Researcher: The surface this binder covers on the target, a peptidase A2 domain-containing protein from unclassified Candidatus Omnitrophota, takes in a helix, strand residues and neighbouring loops.

The target sequence is: MAVTTFRYRREPSQAFGTTLRPIASVLLATSTARLEVAMYIDSGADMTLIPFHLGRSLGFRQRPTDRVLELSGISGAGVPYLLRTVRLRIGTRWLKIRLAWVLIEEVPLLLGRADLFPKCQILFDEHDERVLFTFRSGEMG

The starting design, a 74-residue minibinder, is: MITLAFDGNFKLKNKKGKLKRFELYIYMSIRDGKPRYYLILFDFDENYAYTLSKSIPKSKLKKAIKELLKKVLK

In silico complex, binder last:
């Protein structure tokens, strides 16, 4: 079993002054690009989200035949996205995941459940301010 | 259902006279029987998009495009 650890990051919070967030530094890769990004680990998110420009940097392009999907919004207005596949590296482990390439910029960089959470155990250790990813031997995306 | 209603490439000079490349995407959805629009103005030189956080009605479309262009041409 391989274990990869990230320390929580302190970020400004309007409500609390500062807050600790479980953020992983990961690689996202396509055939044309590799990008290191800091992503918030969110077990409440059905899928991984990236903003529009990041998908462009990964080489994604919109097509007239794309199926445009919506994320549910608080106001009832959806946020449009396109489904795309990338390779994700956490520590030394590569996974193939589907993600939402969101068609606006004002979205968080989230690691969500789809294709990721079933492949590993994730320990949120708030006391020691760290998050641990544990992968089973032979779990290759 | 959201569809891509417009996709156009163009170049404009900024206030410093530099020619910059853009692409405008307009997506349309029908909400309560009325069309709503999302705008994405992509700046190739900065590799960044200027977007609206929510959809707008057709009557606001021209004004919204003008406002996005003002942001990118500073």
């Amino acid at each position: 079993m391989a274990v990869t650890t990230f320390r929580y990051r302190r970020e400004p919070s309007q409500a609390f002054g500062t807050t600790l967030r479980p953020i992983a530094s990961v690689l996202l890769a396509t055939s044309t690009a590799r990008l290191e990004v800091a992503m918030y680990i969110d077990s409440g998110a059905d899928m991984t989200l990236i903003p529009f420009h990041l998908g462009r940097s990964l080489g994604f392009r919109q097509r007239p035949t794309d199926r445009v999907l919506e994320l549910s919004g608080i106001s009832g207005a959806g946020v449009p996205y396109l489904l795309r596949t990338v390779r994700l590296r956490i520590g030394t482990r590569w996974l193939k995941i589907r993600l939402a390439w969101v068609l606006i910029e004002e979205v968080p960089l989230l690691l969500g459940r789809a294709d990721l959470f079933p492949k590993c155990q994730i320990l949120f250790d708030e006391h020691d301010e760290r998050v641990l990813f544990t992968f089973r031997s032979g779990e290759m995306g | 259902m959201i569809t891509l209603a417009f996709d156009g490439n163009f170049k404009l000079k900024n206030k410093k006279g530099k020619l910059k490349r853009f692409e405008l995407y307009i997506y349309m959805s029908i909400r309560d029987g009325k069309p709503r629009y999302y705008l994405i103005l992509f700046d190739f030189d900065e590799n960044y998009a200027y977007t609206l956080s929510k959809s707008i009605p057709k009557s606001k479309l021209k004004k919204a495009i003008k406002e996005l262009l003002k942001k990118v041409l500073k």

Modeller: The binder meets that surface mainly with its second, third and fourth strands. All structures and binding effects here are computed, not measured. Each mutant is compared with the baseline, the best design so far.

Researcher: What does Y25N, in the binder's second strand, do?

Modeller: It is predicted to weaken binding. Tyr25 lies against the target's Phe52 and Gln62 and hydrogen bonds to Arg56 and Gln62. Asparagine keeps only the Gln62 bond, probably being too short for the rest. The binder's Glu23 gains a salt bridge to Arg56, but its Tyr27 and Thr51 each lose a hydrogen bond.

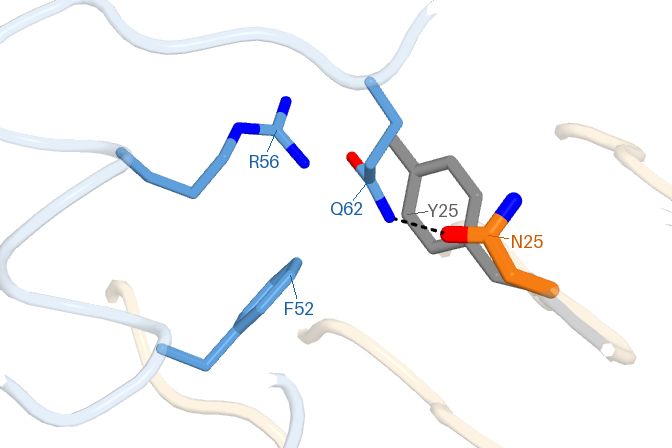
Y25N beside the target's Phe52, Arg56 and Gln62, with the old side chain gray, the new one orange and target residues blue. Dashes in these pictures mark polar contacts in a single prediction; the discussion ignores those that don't recur across predictions.

Researcher: And Y27W, on the same strand?

Modeller: That mutant comes out far behind in the prediction. Tyr27 hydrogen bonds to the target's Gln62 and rests on Val68 and Leu103. With tryptophan, the binder cannot be placed reliably. The larger ring, lacking a hydroxyl, may not suit this partly polar, partly greasy spot.

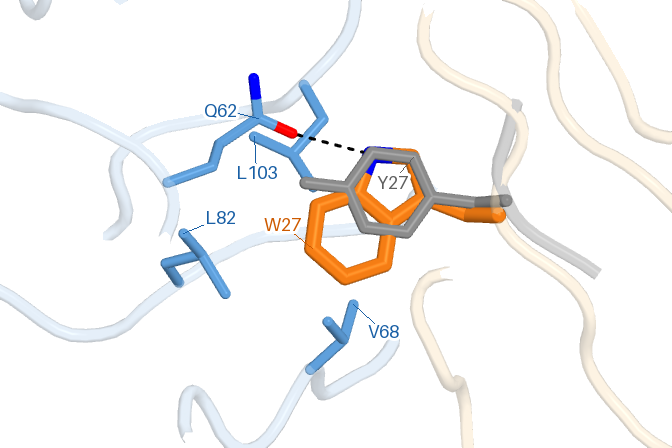
Y27W with the target's Gln62, Val68 and Leu103.

Researcher: What about A49N, in the fourth strand?

Modeller: It is predicted to destabilize the complex. Ala49 nestles against the target's Phe52 and Glu105, and its backbone hydrogen bonds to Glu105. The mutant's placement is uncertain, but a backbone held so close plausibly leaves little room beyond a methyl group.

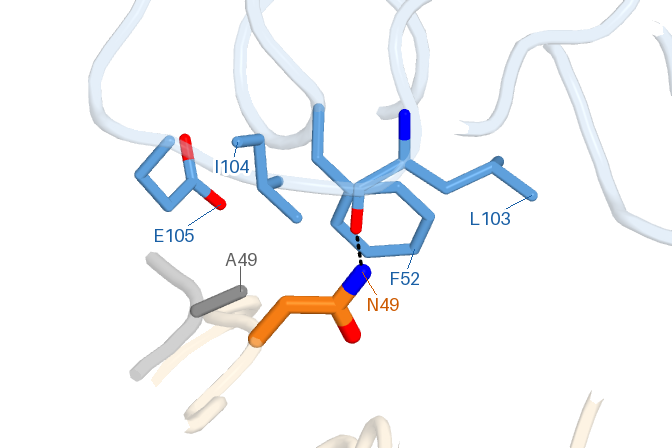
A49N near the target's Phe52 and Glu105.

Researcher: How does F42D, in the third strand, fare?

Modeller: It falls behind in the prediction. Phe42 leans on the target's Phe52 and Arg56. Aspartate might seem a partner for arginine, yet no dependable arrangement emerges. Losing the ring and putting a charge beside Phe52 could both hurt.

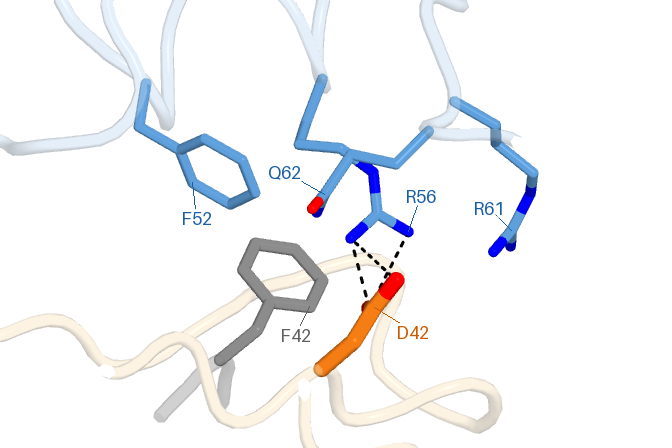
F42D with the target's Phe52 and Arg56.

Researcher: And I40V, on that strand too?

Modeller: Predicted binding weakens. Ile40 spans the target's Phe52 and Leu103. Valine, one carbon smaller, only grazes Leu103, and the binder's Tyr25 loses its bond to Arg56. This hydrophobic patch seems to need isoleucine's full reach.

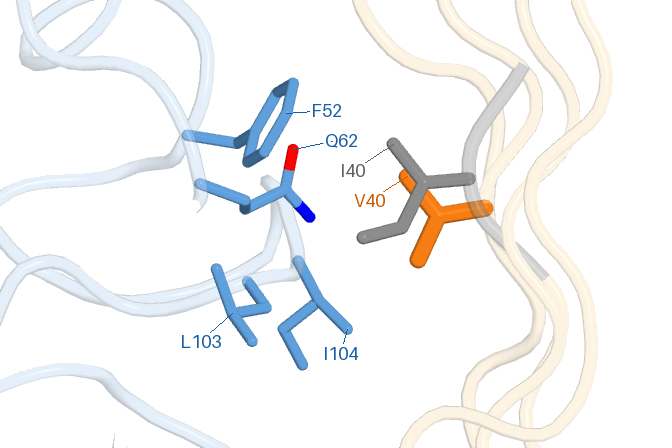
I40V by the target's Phe52 and Leu103.

Researcher: What happens with T51K, in the fourth strand?

Modeller: The prediction has it strongly destabilizing the complex. Thr51 sits against the target's Ile104 and hydrogen bonds to the backbone of Glu105. Despite the glutamates nearby, the lysine mutant finds no convincing fit; perhaps a long, charged chain cannot replace a compact one here.

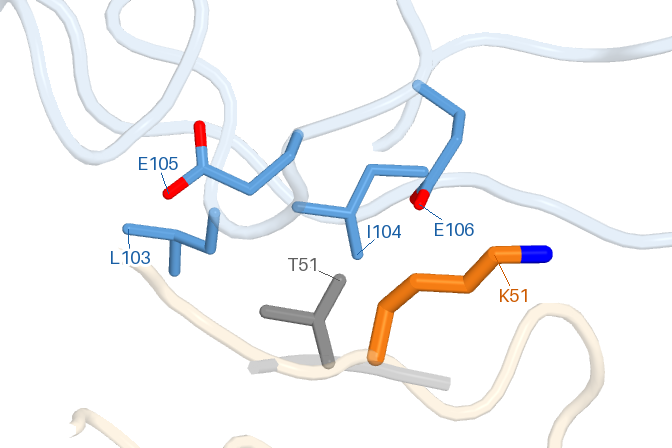
T51K near the target's Ile104, Glu105 and Glu106.

Researcher: What does I40S do?

Modeller: It comes out far behind in the prediction. Ile40's contacts with the target's Phe52 and Leu103 give way to an uncertain complex. Small, polar serine would presumably leave both poorly covered.

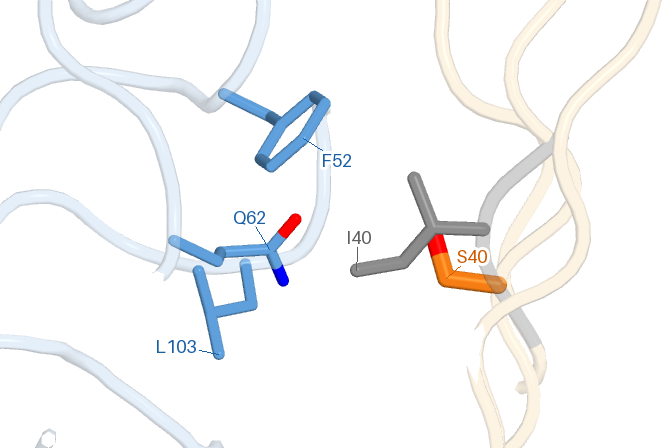
I40S with the target's Phe52 and Leu103.

Researcher: And R31N, in the second strand?

Modeller: Predicted binding is about unchanged. Arg31 forms a salt bridge with the target's Glu70, while asparagine has no lasting partner. The bridge apparently adds little, as is common for charge pairs exposed to water. The baseline keeps Arg31.

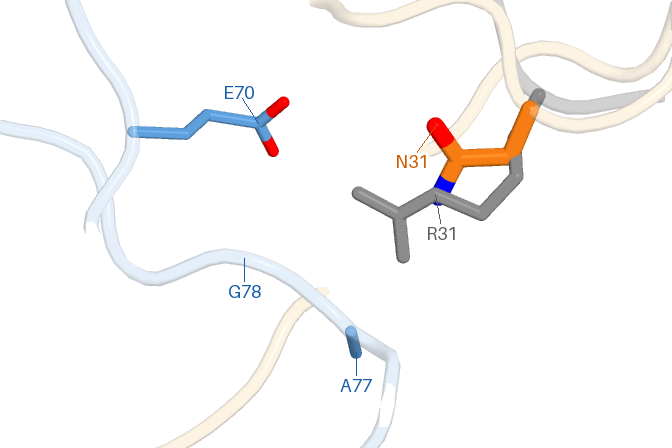
R31N near the target's Glu70.

Researcher: How about F42Y?

Modeller: This substitution is predicted to strengthen binding and enters the baseline. Tyrosine keeps the ring against the target's Phe52 and Arg56, which aspartate could not offer. Its hydroxyl makes no evident new bond, and the binder's Thr51 loses its bond to the Glu105 backbone, so the contacts leave the gain unexplained.

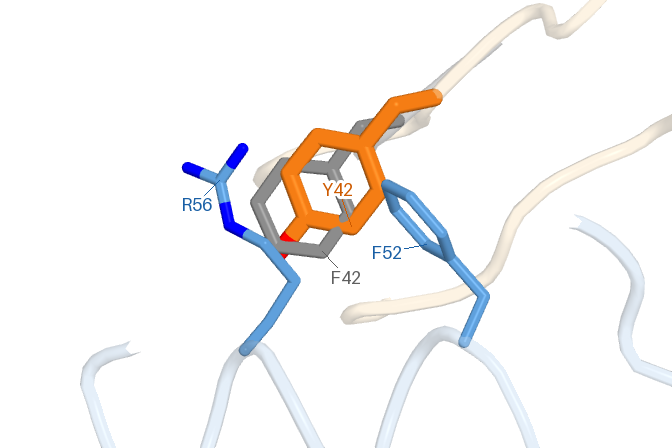
F42Y beside the target's Phe52 and Arg56.

Researcher: What of L52T, in a binder loop?

Modeller: It comes out ahead in the prediction and is carried forward with F42Y. The binder's Leu52 only brushes the target's Ile104, and threonine makes no persistent contact. Elsewhere, the binder's Leu4 now meets the target's Pro64, so the benefit may be indirect, through a small shift in seating.

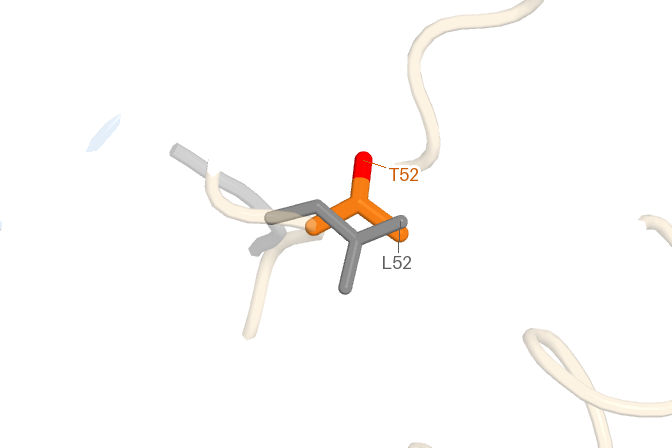
L52T, with no target residue close enough to be drawn.

Researcher: And A49H?

Modeller: Binding is predicted to be much weaker. Ala49 fits against the target's Phe52 and Glu105, whereas histidine leaves the binder's position unresolved. As with asparagine, crowding is the likely cause, and it could disturb the backbone bond to Glu105.

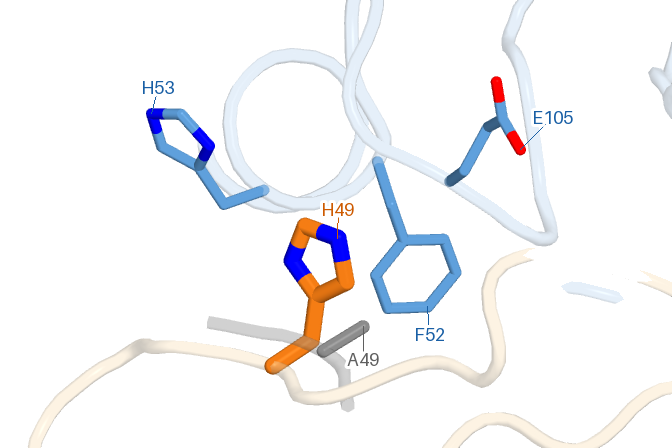
A49H with the target's Phe52, His53 and Glu105.

Researcher: What does I40Y give?

Modeller: A large predicted destabilization of the complex. No trustworthy arrangement replaces Ile40's contacts with the target's Phe52 and Leu103. Smaller residues also fall behind, so the site seems to select for shape, with tyrosine too bulky.

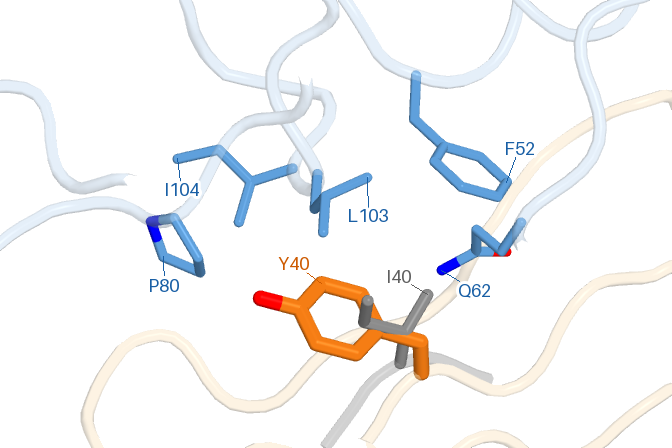
I40Y near the target's Phe52, Leu103 and Ile104.

Researcher: And Y27E?

Modeller: The prediction puts it far behind, and the mutant's placement is doubtful. Glutamate could in principle hydrogen bond to the target's Gln62 as Tyr27 does, but it would bring a charge to Val68 and Leu103. Together with tryptophan, this suggests that tyrosine's size and chemistry both matter.

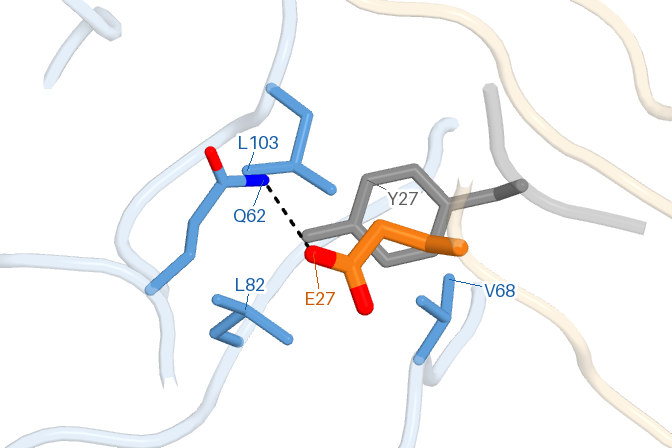
Y27E beside the target's Gln62, Val68 and Leu103.

Researcher: How does Y38F, in the third strand, compare?

Modeller: It is predicted to stabilize the complex, and the baseline takes it on. Tyr38 at this point hydrogen bonds to the target's Glu70 and lies on Pro80. Phenylalanine gives up the bond, keeps Pro80 and adds Ile104. Nonpolar contact seems worth more here than the hydroxyl.

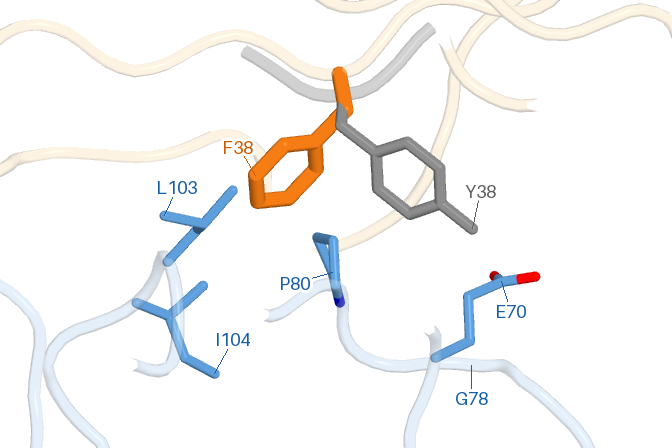
Y38F with the target's Glu70, Pro80 and Ile104.

Researcher: What about N47P, in the fourth strand?

Modeller: That mutant comes out behind in the prediction. Asn47 rests on the target's His53 and hydrogen bonds to Ser57; proline cannot donate a hydrogen bond and merely skims His53. The binder's Tyr48 gains contact with His53 and its Thr51 regains the Glu105 backbone bond, but the Leu4 contact with Pro64 and a Tyr48 bond to Glu106 disappear. Proline's rigid backbone may reposition the strand.

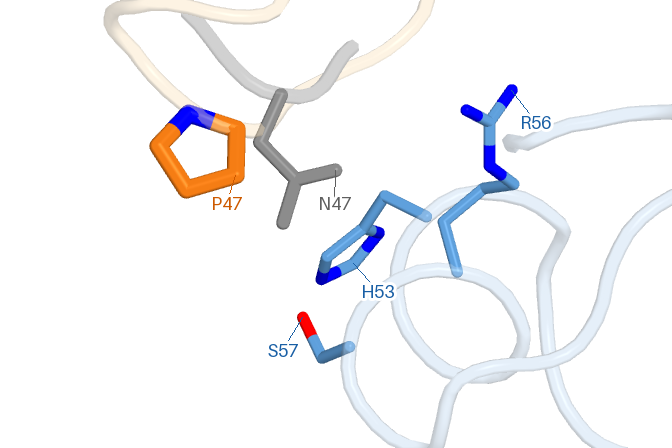
N47P by the target's His53, Arg56 and Ser57.

Researcher: And P57S, in a binder loop?

Modeller: It comes out level in the prediction. Neither proline nor serine keeps contact with the target, which probably explains the indifference. Pro57 stays.

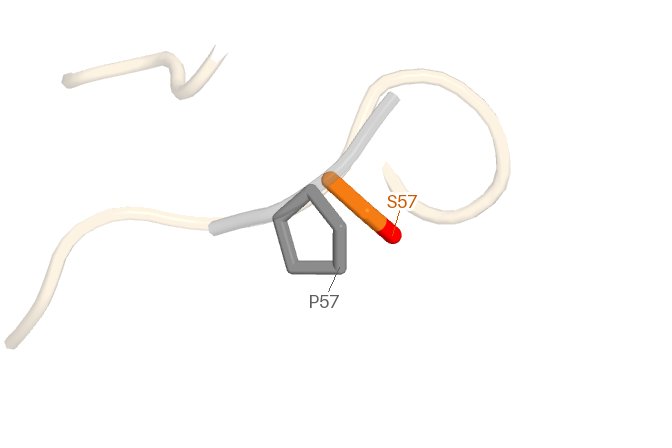
P57S, with no target residue near enough to be shown.

Researcher: What does S29R, in the second strand, do?

Modeller: Predicted binding hardly moves, so the baseline retains Ser29. Serine has no regular partner, while arginine forms a salt bridge with the target's Glu70. As with R31N, pairing with that glutamate appears to count for little.

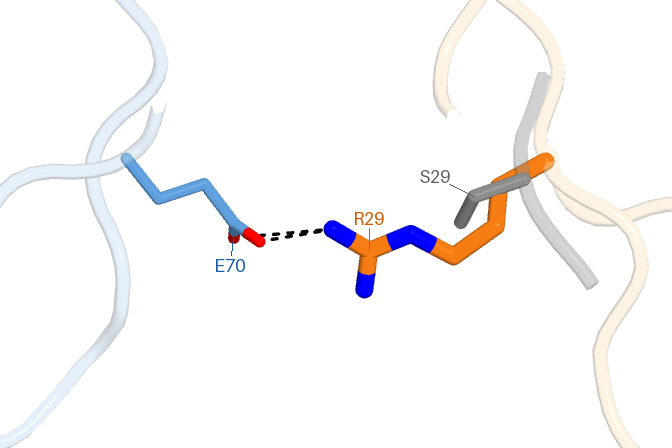
S29R near the target's Glu70.

Researcher: How does I40T fare?

Modeller: It is predicted to weaken binding sharply. Threonine still touches the target's Phe52, but trades Ile40's nonpolar contact with Leu103 for a hydrogen bond to that residue's backbone. The binder's Ile2 and Tyr27 pick up Pro80, and its Phe38 picks up Gly78, while Leu4 leaves Pro64 and Tyr25 loses its bonds to Arg56 and Gln62. A smaller, more polar residue here seems to shift the whole interface.

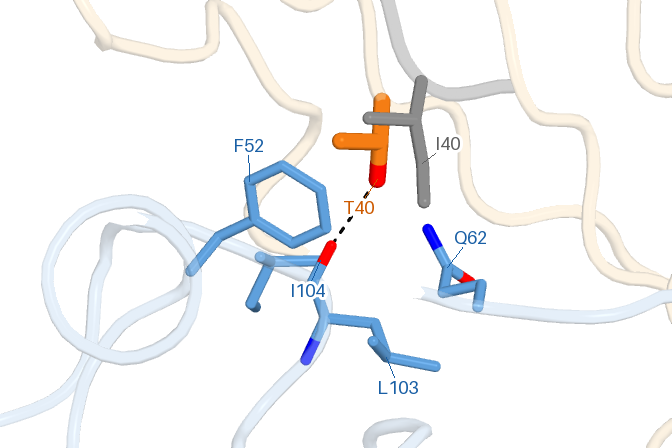
I40T with the target's Phe52, Gln62 and Leu103.

Researcher: And Y48F, in the fourth strand?

Modeller: The predicted stability of the complex is about the same, and Tyr48 remains. Both rings lie against the target's Glu105, but only tyrosine hydrogen bonds to Glu106, so that bond looks dispensable.

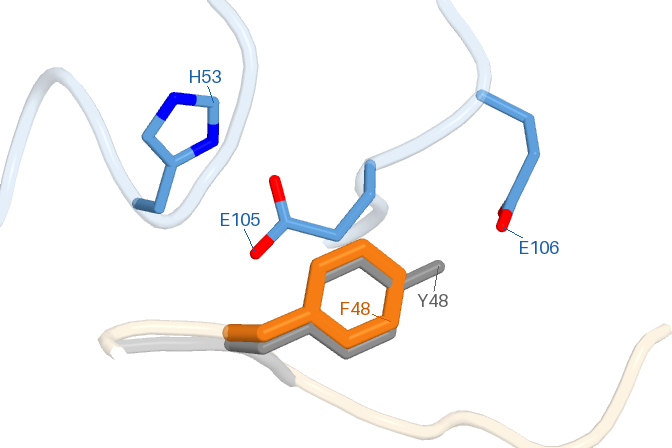
Y48F beside the target's Glu105 and Glu106.

Researcher: Which design is best overall?

Modeller: The one carrying F42Y, L52T and Y38F. It comes out far ahead of the start in the prediction, with a confidently modelled interface.

Its sequence is: MITLAFDGNFKLKNKKGKLKRFELYIYMSIRDGKPRYFLILYDFDENYAYTTSKSIPKSKLKKAIKELLKKVLK

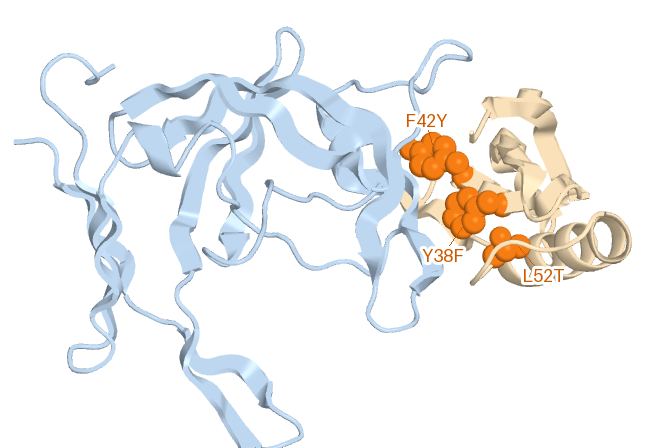
The whole final complex, with the target pale blue, the binder pale orange and side chains that differ from the start as orange spheres.

Researcher: So what does this target want from a binder?

Modeller: The predictions favor closely fitted side chains around the target's Phe52, Leu103 and Ile104. On the binder, that means isoleucine at 40, tiny alanine at 49 with its backbone bonded to Glu105, and compact threonine at 51. They favor tyrosines at 25 and 27, combining ring contacts with hydrogen bonds to Gln62 and, from 25, Arg56. Position 42 does best with tyrosine against Phe52 and Arg56, and 38 with phenylalanine against Pro80 and Ile104. Asparagine suits 47, reaching Ser57, and threonine suits loop position 52, perhaps indirectly.

The predictions disfavor shrinking, enlarging or adding polarity at 40, adding bulk at 27 or 49, shortening 25, placing proline at 47, and introducing the charges tried at 27, 42 and 51. Salt bridges to the target's Glu70 and the hydrogen bond to Glu106 make little predicted difference.